# A nanobody against a bacterial archease

The target is a bacterial archease domain-containing protein, from a family known for assisting RNA ligation.

Target sequence: MKSYKILDHTADIGIEVCGKTKKEALANTVEAMFDLIADSENISVVQEKHLTITGADTADMLINLLREALYLFHADAWLCKRCEILELNDEKVAARVFGEPYAAKKHQLKMEIKAVTYHTLKIERVEKGWRARVIFDV

The site combines a helical patch, F73 to D76, with loops that include A77, Y102 to K105, Q108 to E112, and nearby A11 and V138. The binder is a nanobody, numbered sequentially rather than by an antibody scheme.

Starting sequence: QVQLVESGGGLVQAGGSLRLSCAASGSVSLSFASGWYRQAPGKQRELVAAILFPKYIEYADSVKGRFTLSRDNAKNTVYLQMNSLKPEDTAVYYCNVQSRGQYWGQGTQVTVSS

This is the structural model for those sequences.
């Protein structure tokens, strides 16, 4: 056996996000992820970007959408304020994301999100619409 | 018990150079977002330079081309190399780190004489 112990100090954060429709739940989840990253009140809508995402099912498309949006921040320092789902079917989601580049004078960062995980990833019909559950590596 | 240790301030003649250092201790990592702000007497604190992982760097217009921000993740330290210093660079310089919260150093005085 190894002579070490795993410390219980890796903080993962999970969110639960609802929407009246499946499209709305997906959009709200993207927006929630970015509100964890920075105070969304301080993000202005100056630019828009178009994302087309494929996946094996809705949960797979949800994580792929979140990962692409997070990549905009990791690669281009781009902060998303709002998300609209234009098209959602069994094989793809088309989305518009609205926001602006990060500026240290304007945006106070709240949390580093390193990755979106498949751990207990779920999007399901519930009584009043749809519910997504996502865990982030932080 | 997060602690930022700043060093490198002092008095220098116009045209000279200084290098500021900010080392983080405890559980704070400089690897996500860190930078330098400054405040001159009677003025509001202003951004000098900031770095966001992995490679985004922002400089105030007044220091572009003269100041260079860098980071040594192994030493958990961020540096500000200040070249071609001018009297208007005179200020208290503060290290800022975003990790699991906002952290500020106590400040280090930089005075540029003409």
């Amino acid at each position: 056996m190894k002579s070490y112990k795993i410390l219980d100090h890796t903080a993962d954060i999970g969110i639960e996000v609802c929407g009246k429709t499946k499209k709305e739940a997906l959009a709200n989840t993207v927006e929630a992820m970015f509100d964890l990253i920075a105070d969304s009140e301080n993000i202005s809508v100056v630019q828009e970007k178009h994302l087309t995402i494929t996946g094996a099912d809705t949960a797979d498309m949800l994580i792929n959408l979140l990962r692409e949006a997070l990549y905009l921040f990791h690669a281009d320092a781009w902060l998303c304020k709002r998300c609209e789902i234009l098209e959602l079917n069994d094989e793809k989601v088309a989305a518009r994301v609205f926001g602006e580049p990060y500026a240290a004078k304007k945006h106070q960062l709240k949390m580093e999100i390193k990755a979106v995980t498949y751990h207990t990833l779920k999007i399901e019909r519930v009584e009043k619409g749809w519910r997504a559950r996502v865990i982030f590596d932080v | 018990q997060v602690q930022l240790v700043e060093s490198g301030g002092g008095l220098v003649q116009a045209g000279g150079s200084l290098r500021l250092s900010c080392a983080a201790s405890g559980s704070v990592s400089l690897s996500f977002a860190s930078g330098w702000y400054r405040q001159a007497p009677g003025k509001q604190r202003e951004l000098v330079a900031a770095i966001l992982f992995p490679k985004y760097i922002e400089y105030a217009d007044s220091v572009k081309g003269r100041f260079t921000l860098s980071r040594d993740n192994a030493k958990n330290t961020v540096y500000l190399q200040m070249n071609s210093l001018k009297p208007e660079d005179t200020a208290v310089y503060y290290c800022n780190v975003q990790s699991r919260g906002q952290y500020w150093g106590q400040g280090t005085q930089v005075t540029v004489s003409s």

All structures and binding outcomes described here are computed predictions, not measurements. Each mutant is built on, and compared with, the working design, the best one so far.

## CDR2 and the neighbouring CDR1

The first mutant carries F53->A, removing a CDR2 ring that only grazes target H74. The predicted outcome for engagement of the target is a loss. No reliable pose emerges, which so marginal a contact does not explain, and F53 stays.

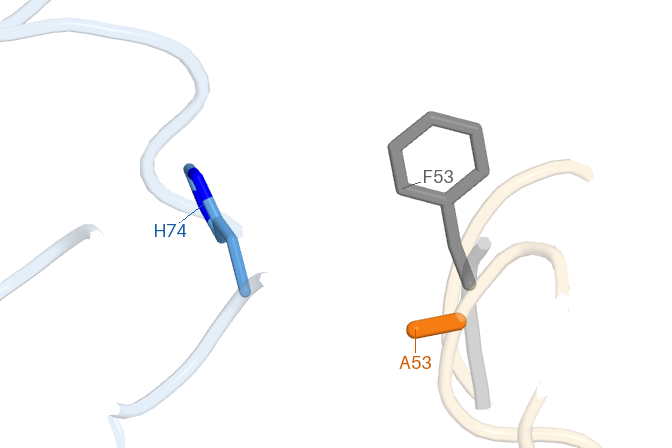
F53->A near target H74, with the old side chain gray, the new one orange and target residues blue. These views use one predicted model apiece and draw its polar contacts as dashes; the discussion ignores those that don't recur across predictions.

A33->M and E58->I come together. Binder A33 brushes target L109, while E58 rests on target A103 and A104 and hydrogen-bonds to the A104 backbone. The pair presumably makes the binder far inferior to the working design, and its placement becomes uncertain. Isoleucine cannot form the glutamate's hydrogen bond and methionine may crowd its space, so either could be responsible.

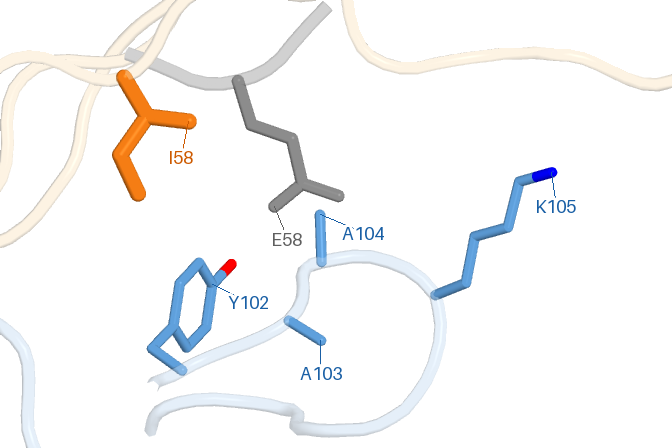
E58->I beside target Y102, A103, A104 and K105.

F53->N returns to the ring beside target H74. Following this substitution, predicted binding is enhanced, and the mutant becomes the working design. Asparagine also only grazes H74, but in CDR3, S99 gains a backbone hydrogen bond with target M111 and Q102 stops packing on target Q108. Since alanine fares poorly here, removing the ring is not enough; asparagine may favor a useful loop shape.

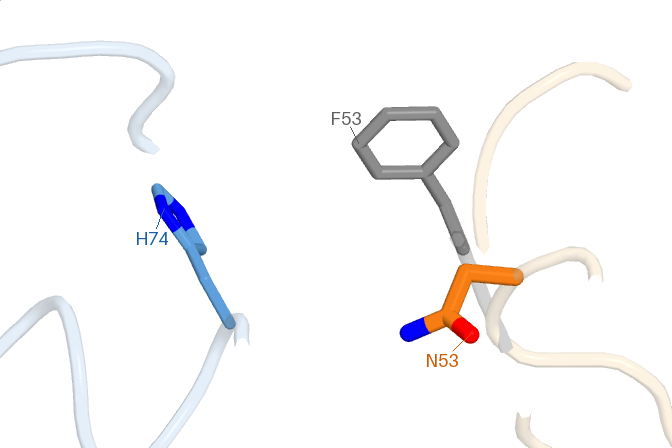
F53->N beside target H74.

## The target's Q108 to E112 stretch and its flanks

A33->N and Q98->V alter binder residues that both lie against target L109, with Q98 also hydrogen-bonding to its backbone and to Q108. Modelled binding improves over the working design, and both are kept.

N33 stays on L109, while V98 packs along L109, K110 and M111. The backbone bond of binder S99 shifts from M111 to E112, and framework D61 gains a salt bridge with target K105, although binder K64 also approaches that positive charge. Valine plausibly suits this largely nonpolar stretch, but the credit cannot be divided between the substitutions.

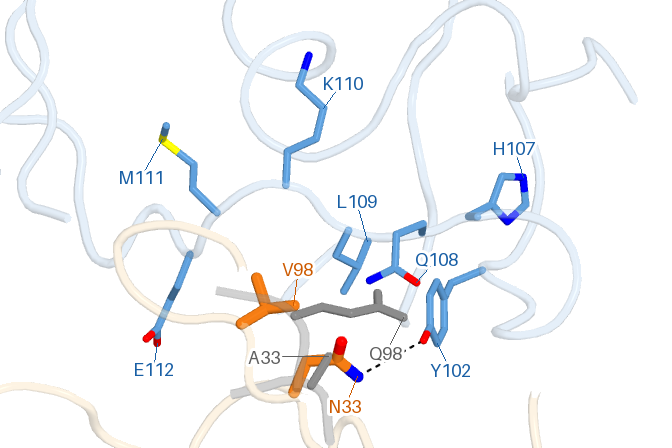
Q98->V and A33->N with target Y102 and H107 through E112.

The next mutant combines Y56->P and Q102->N. Binder Y56 lies on target D76 and A77 and bonds to the D76 backbone; Q102 lies on target Q108 and bonds to the L109 backbone. The expected effect on engagement is essentially nil, and neither is adopted. P56 makes no lasting contact, but N102 packs on target K110 and pairs with it backbone to backbone. Binder L52 reaches target L109 and binder K55 reaches A77, perhaps offsetting the lost tyrosine.

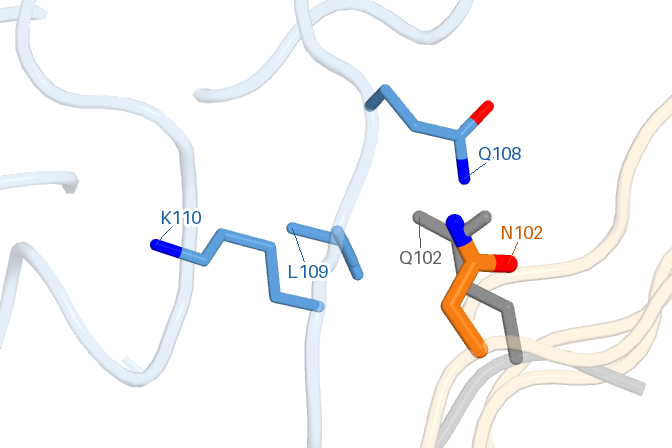
Q102->N, made alongside Y56->P, with target Q108, L109 and K110.

Q102->N is then made alone, shortening the side chain that lies on target Q108. It presumably leaves the binder on par with the working design, which is retained. N102 still touches Q108 and bonds to the K110 backbone in place of L109, apparently an even trade. Taken with the previous mutant, this suggests that Y56 is dispensable.

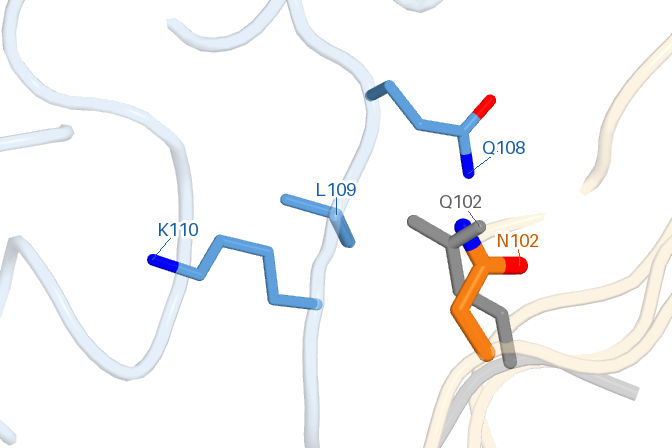
Q102->N with target Q108, L109 and K110.

R100->L changes a CDR3 residue that leans on target V138. Predicted binding is effectively unaltered, so arginine remains. Leucine rests on the same valine, suggesting that this contact needs aliphatic carbon more than charge.

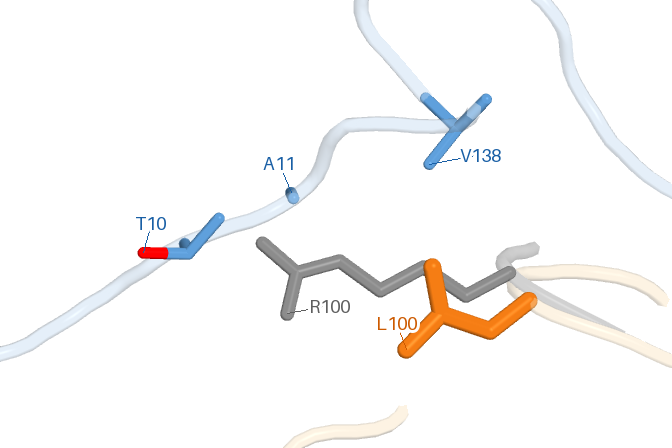
R100->L near target T10, A11 and V138.

## Around target F73 and L109

F32->T and Y56->R replace aromatic binder residues: F32 in CDR1 spans target F73, L109 and E112, and Y56 covers D76 and A77. Computed binding deteriorates sharply, with no dependable pose. Threonine is probably too small to cover the hydrophobic surface under F32. Proline is tolerated at 56, which points toward position 32, though arginine may do harm of its own.

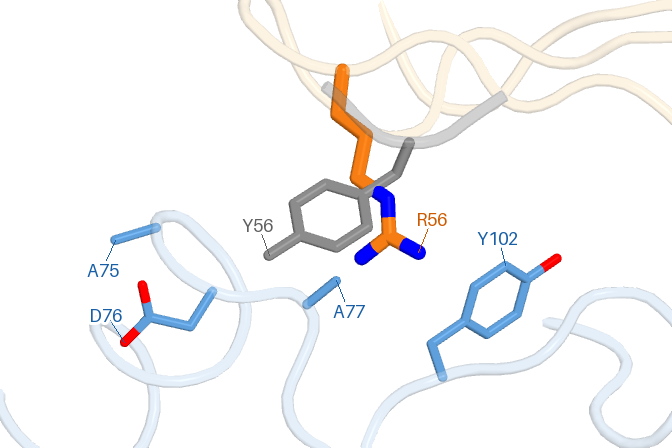
Y56->R near target A75, D76, A77 and Y102.

N96->Q lengthens a CDR3 amide that hydrogen-bonds to target Q108. The predicted outcome is no real change, and N96 stays. Glutamine makes only glancing contact with Q108, so the original bond seems to contribute little.

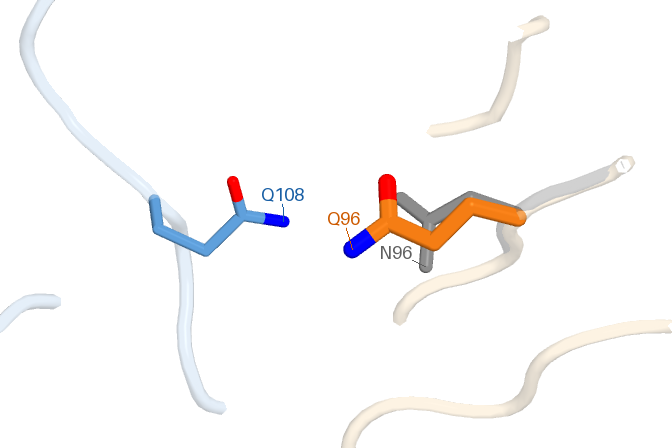
N96->Q beside target Q108.

L52->W and K55->M both fall in CDR2, where L52 nestles against target F73 and Y102 and K55 skims A75. Together they are expected to make the binder far inferior to the working design. Tryptophan extends its reach to H74, A77 and L109, but M55 has no stable partner, and binder Y56 loses its D76 bond and A77 packing. The large ring may push the loop out of place, though the methionine's share is unknown. A wider footprint need not be a better fit.

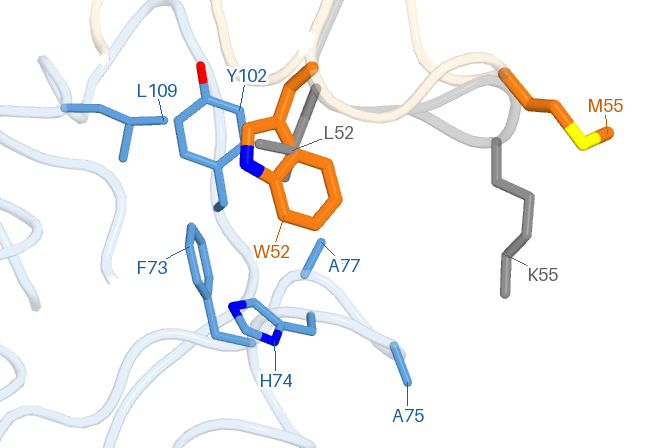
L52->W and K55->M near target F73, H74, A75, A77, Y102 and L109.

## CDR1 and the CDR3 backbone

L30->I alters a CDR1 residue with no persistent target contact. Following it, modelled binding is enhanced, and I30 joins the working design. Isoleucine has no steady contact either, so the interface offers no explanation. Its branched side chain might help position the loop that carries F32.

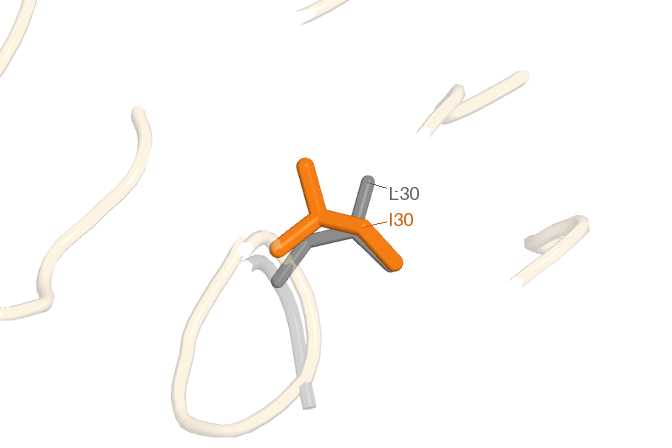
L30->I, with no target residue close enough to be drawn.

Q102->N is tried on this new background, where the glutamine touches target Q108 and K110 and bonds to the L109 backbone. Predicted binding holds steady, and the substitution is set aside. N102 gives up those contacts for the backbone bond with K110, again seemingly a fair exchange.

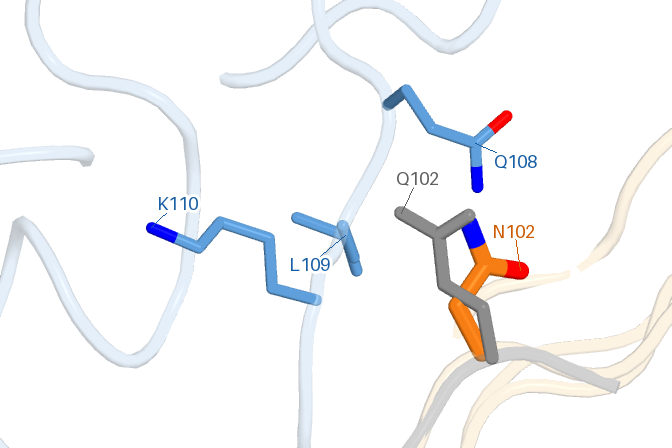
Q102->N on the I30 background, with target Q108, L109 and K110.

F32->S and S99->Q change the binder ring lying on target F73, L109 and E112, and the serine whose backbone bonds to E112. The computed outcome for engagement is a heavy loss, and the binder cannot be placed with confidence. Serine at 32 would leave the hydrophobic patch uncovered. Glutamine retains the backbone groups at 99, but its bulk could hinder their approach.

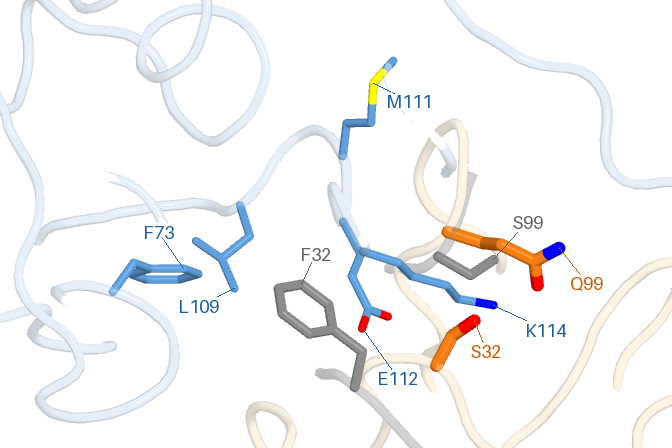
F32->S and S99->Q near target F73, L109, M111, E112 and K114.

F32->L, V98->G and S99->N revisit those positions and add the valine lying along target L109 to M111. The trio presumably leaves the binder far inferior to the working design, without a settled pose. Leucine is hydrophobic but lacks a flat ring, while glycine removes packing and may loosen CDR3. No single cause can be picked out.

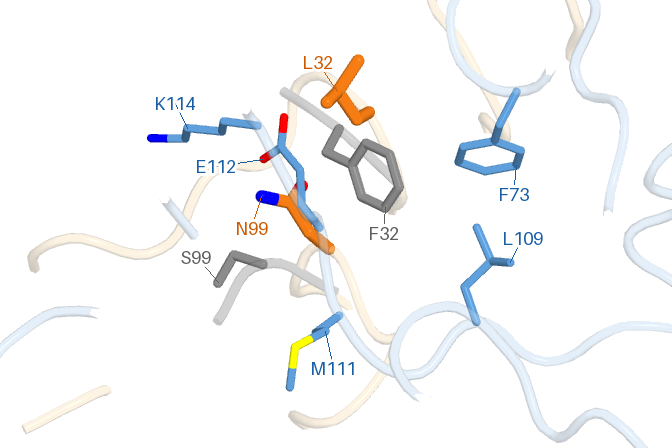
S99->N and F32->L, laid onto the earlier design's pose, near target F73, L109, M111, E112 and K114.

## CDR2 across target A75 to A77 and Y102 to K105

E58->A and S99->A affect binder residues that both bond to the target's main chain, E58 at A104 and K105, and S99 at E112. Following the pair, predicted binding is greatly reduced, and no trustworthy pose is found. Alanine can still make a backbone bond at 99 but cannot replace the carboxylate at 58. E58 is therefore the likelier cause, although the serine hydroxyl may matter too.

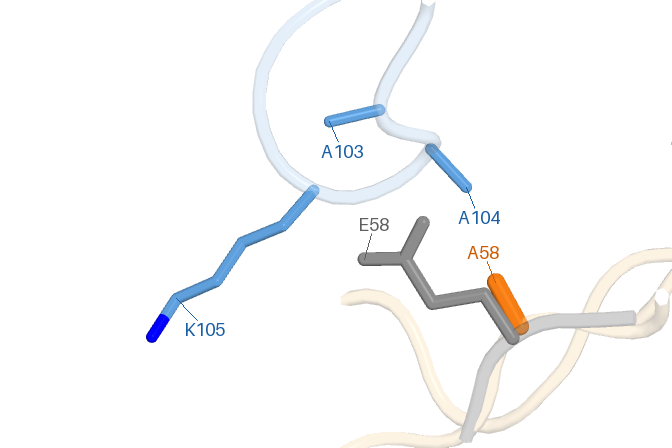
E58->A, laid onto the earlier design's pose, near target A103, A104 and K105.

K55->F now accompanies Y56->P and Q102->N. Binder K55 bonds to the target A75 backbone, Y56 covers D76 and A77, and Q102 touches Q108 through K110. Modelled binding improves over the working design, and all three are carried forward.

F55 spreads across A75, D76 and A77, taking over the surface that P56 vacates, and binder L52 gains target L109. N102 hydrogen-bonds to Q108 and the K110 backbone, while binder Y37 and E58 lose bonds to Q108 and K105 respectively. The other substitutions were neutral as a pair before I30 arrived, so phenylalanine is the probable contributor, its ring suiting the exposed alanines. It is never tested alone, however.

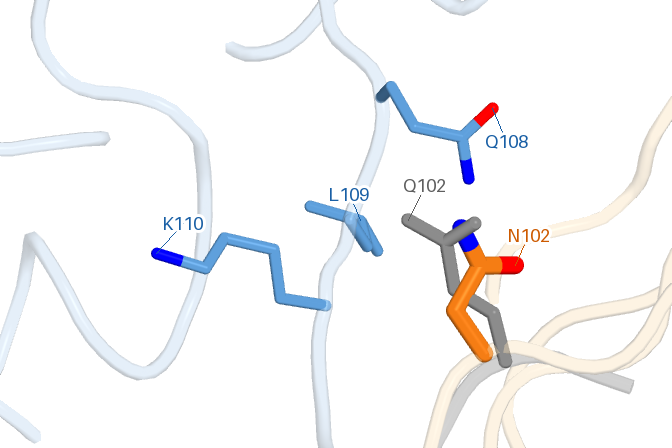
Q102->N, made alongside K55->F and Y56->P, with target Q108, L109 and K110.

L52->F enlarges the binder residue lying against target F73, Y102 and L109. The predicted outcome for engagement is a loss, so leucine stays. The ring keeps those neighbours and adds A77, but binder R100 comes off target V138. As with tryptophan, extra bulk here may disturb the fit elsewhere.

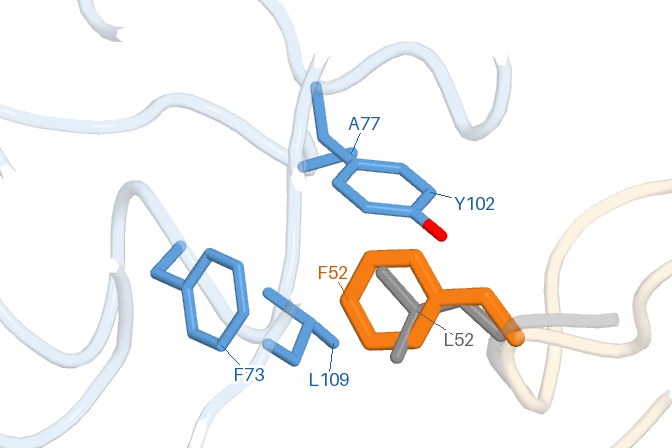
L52->F among target F73, A77, Y102 and L109.

## The assembled interface

The best design overall carries L30->I, A33->N, F53->N, K55->F, Y56->P, Q98->V and Q102->N. It is predicted to bind far better than the starting nanobody, with a confidently modelled interface.

Final sequence: QVQLVESGGGLVQAGGSLRLSCAASGSVSISFNSGWYRQAPGKQRELVAAILNPFPIEYADSVKGRFTLSRDNAKNTVYLQMNSLKPEDTAVYYCNVVSRGNYWGQGTQVTVSS

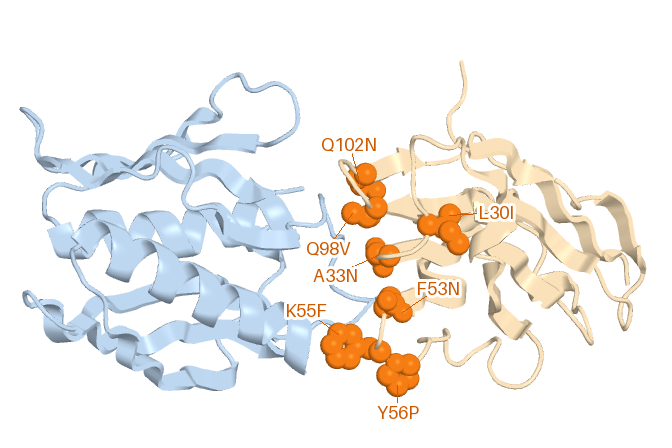
The final complex, with the target pale blue, the binder pale orange and side chains that differ from the start as orange spheres.

The predictions favor a hydrophobic centre over target F73 and L109, formed by an aromatic binder F32 and a moderately sized L52, with N33 and a compact, nonpolar V98 alongside. Target A75 to A77 appears to welcome a ring, best supplied by F55 in the company of P56.

Around that centre, the models favor polar anchors: binder E58 at the target A104 backbone, D61 opposite K105, and the main chain of S99 and N102 paired with E112 and K110. N53 and I30 help for reasons the contacts do not reveal, while positions 96, 100 and 102 tolerate the alternatives tried.

The predictions disfavor alanine at 53 and aromatic bulk at 52. Every mutant that replaces F32, E58 or S99 also fares much worse, though always with accompanying substitutions, so these residues are best preserved even if their individual importance remains unproven.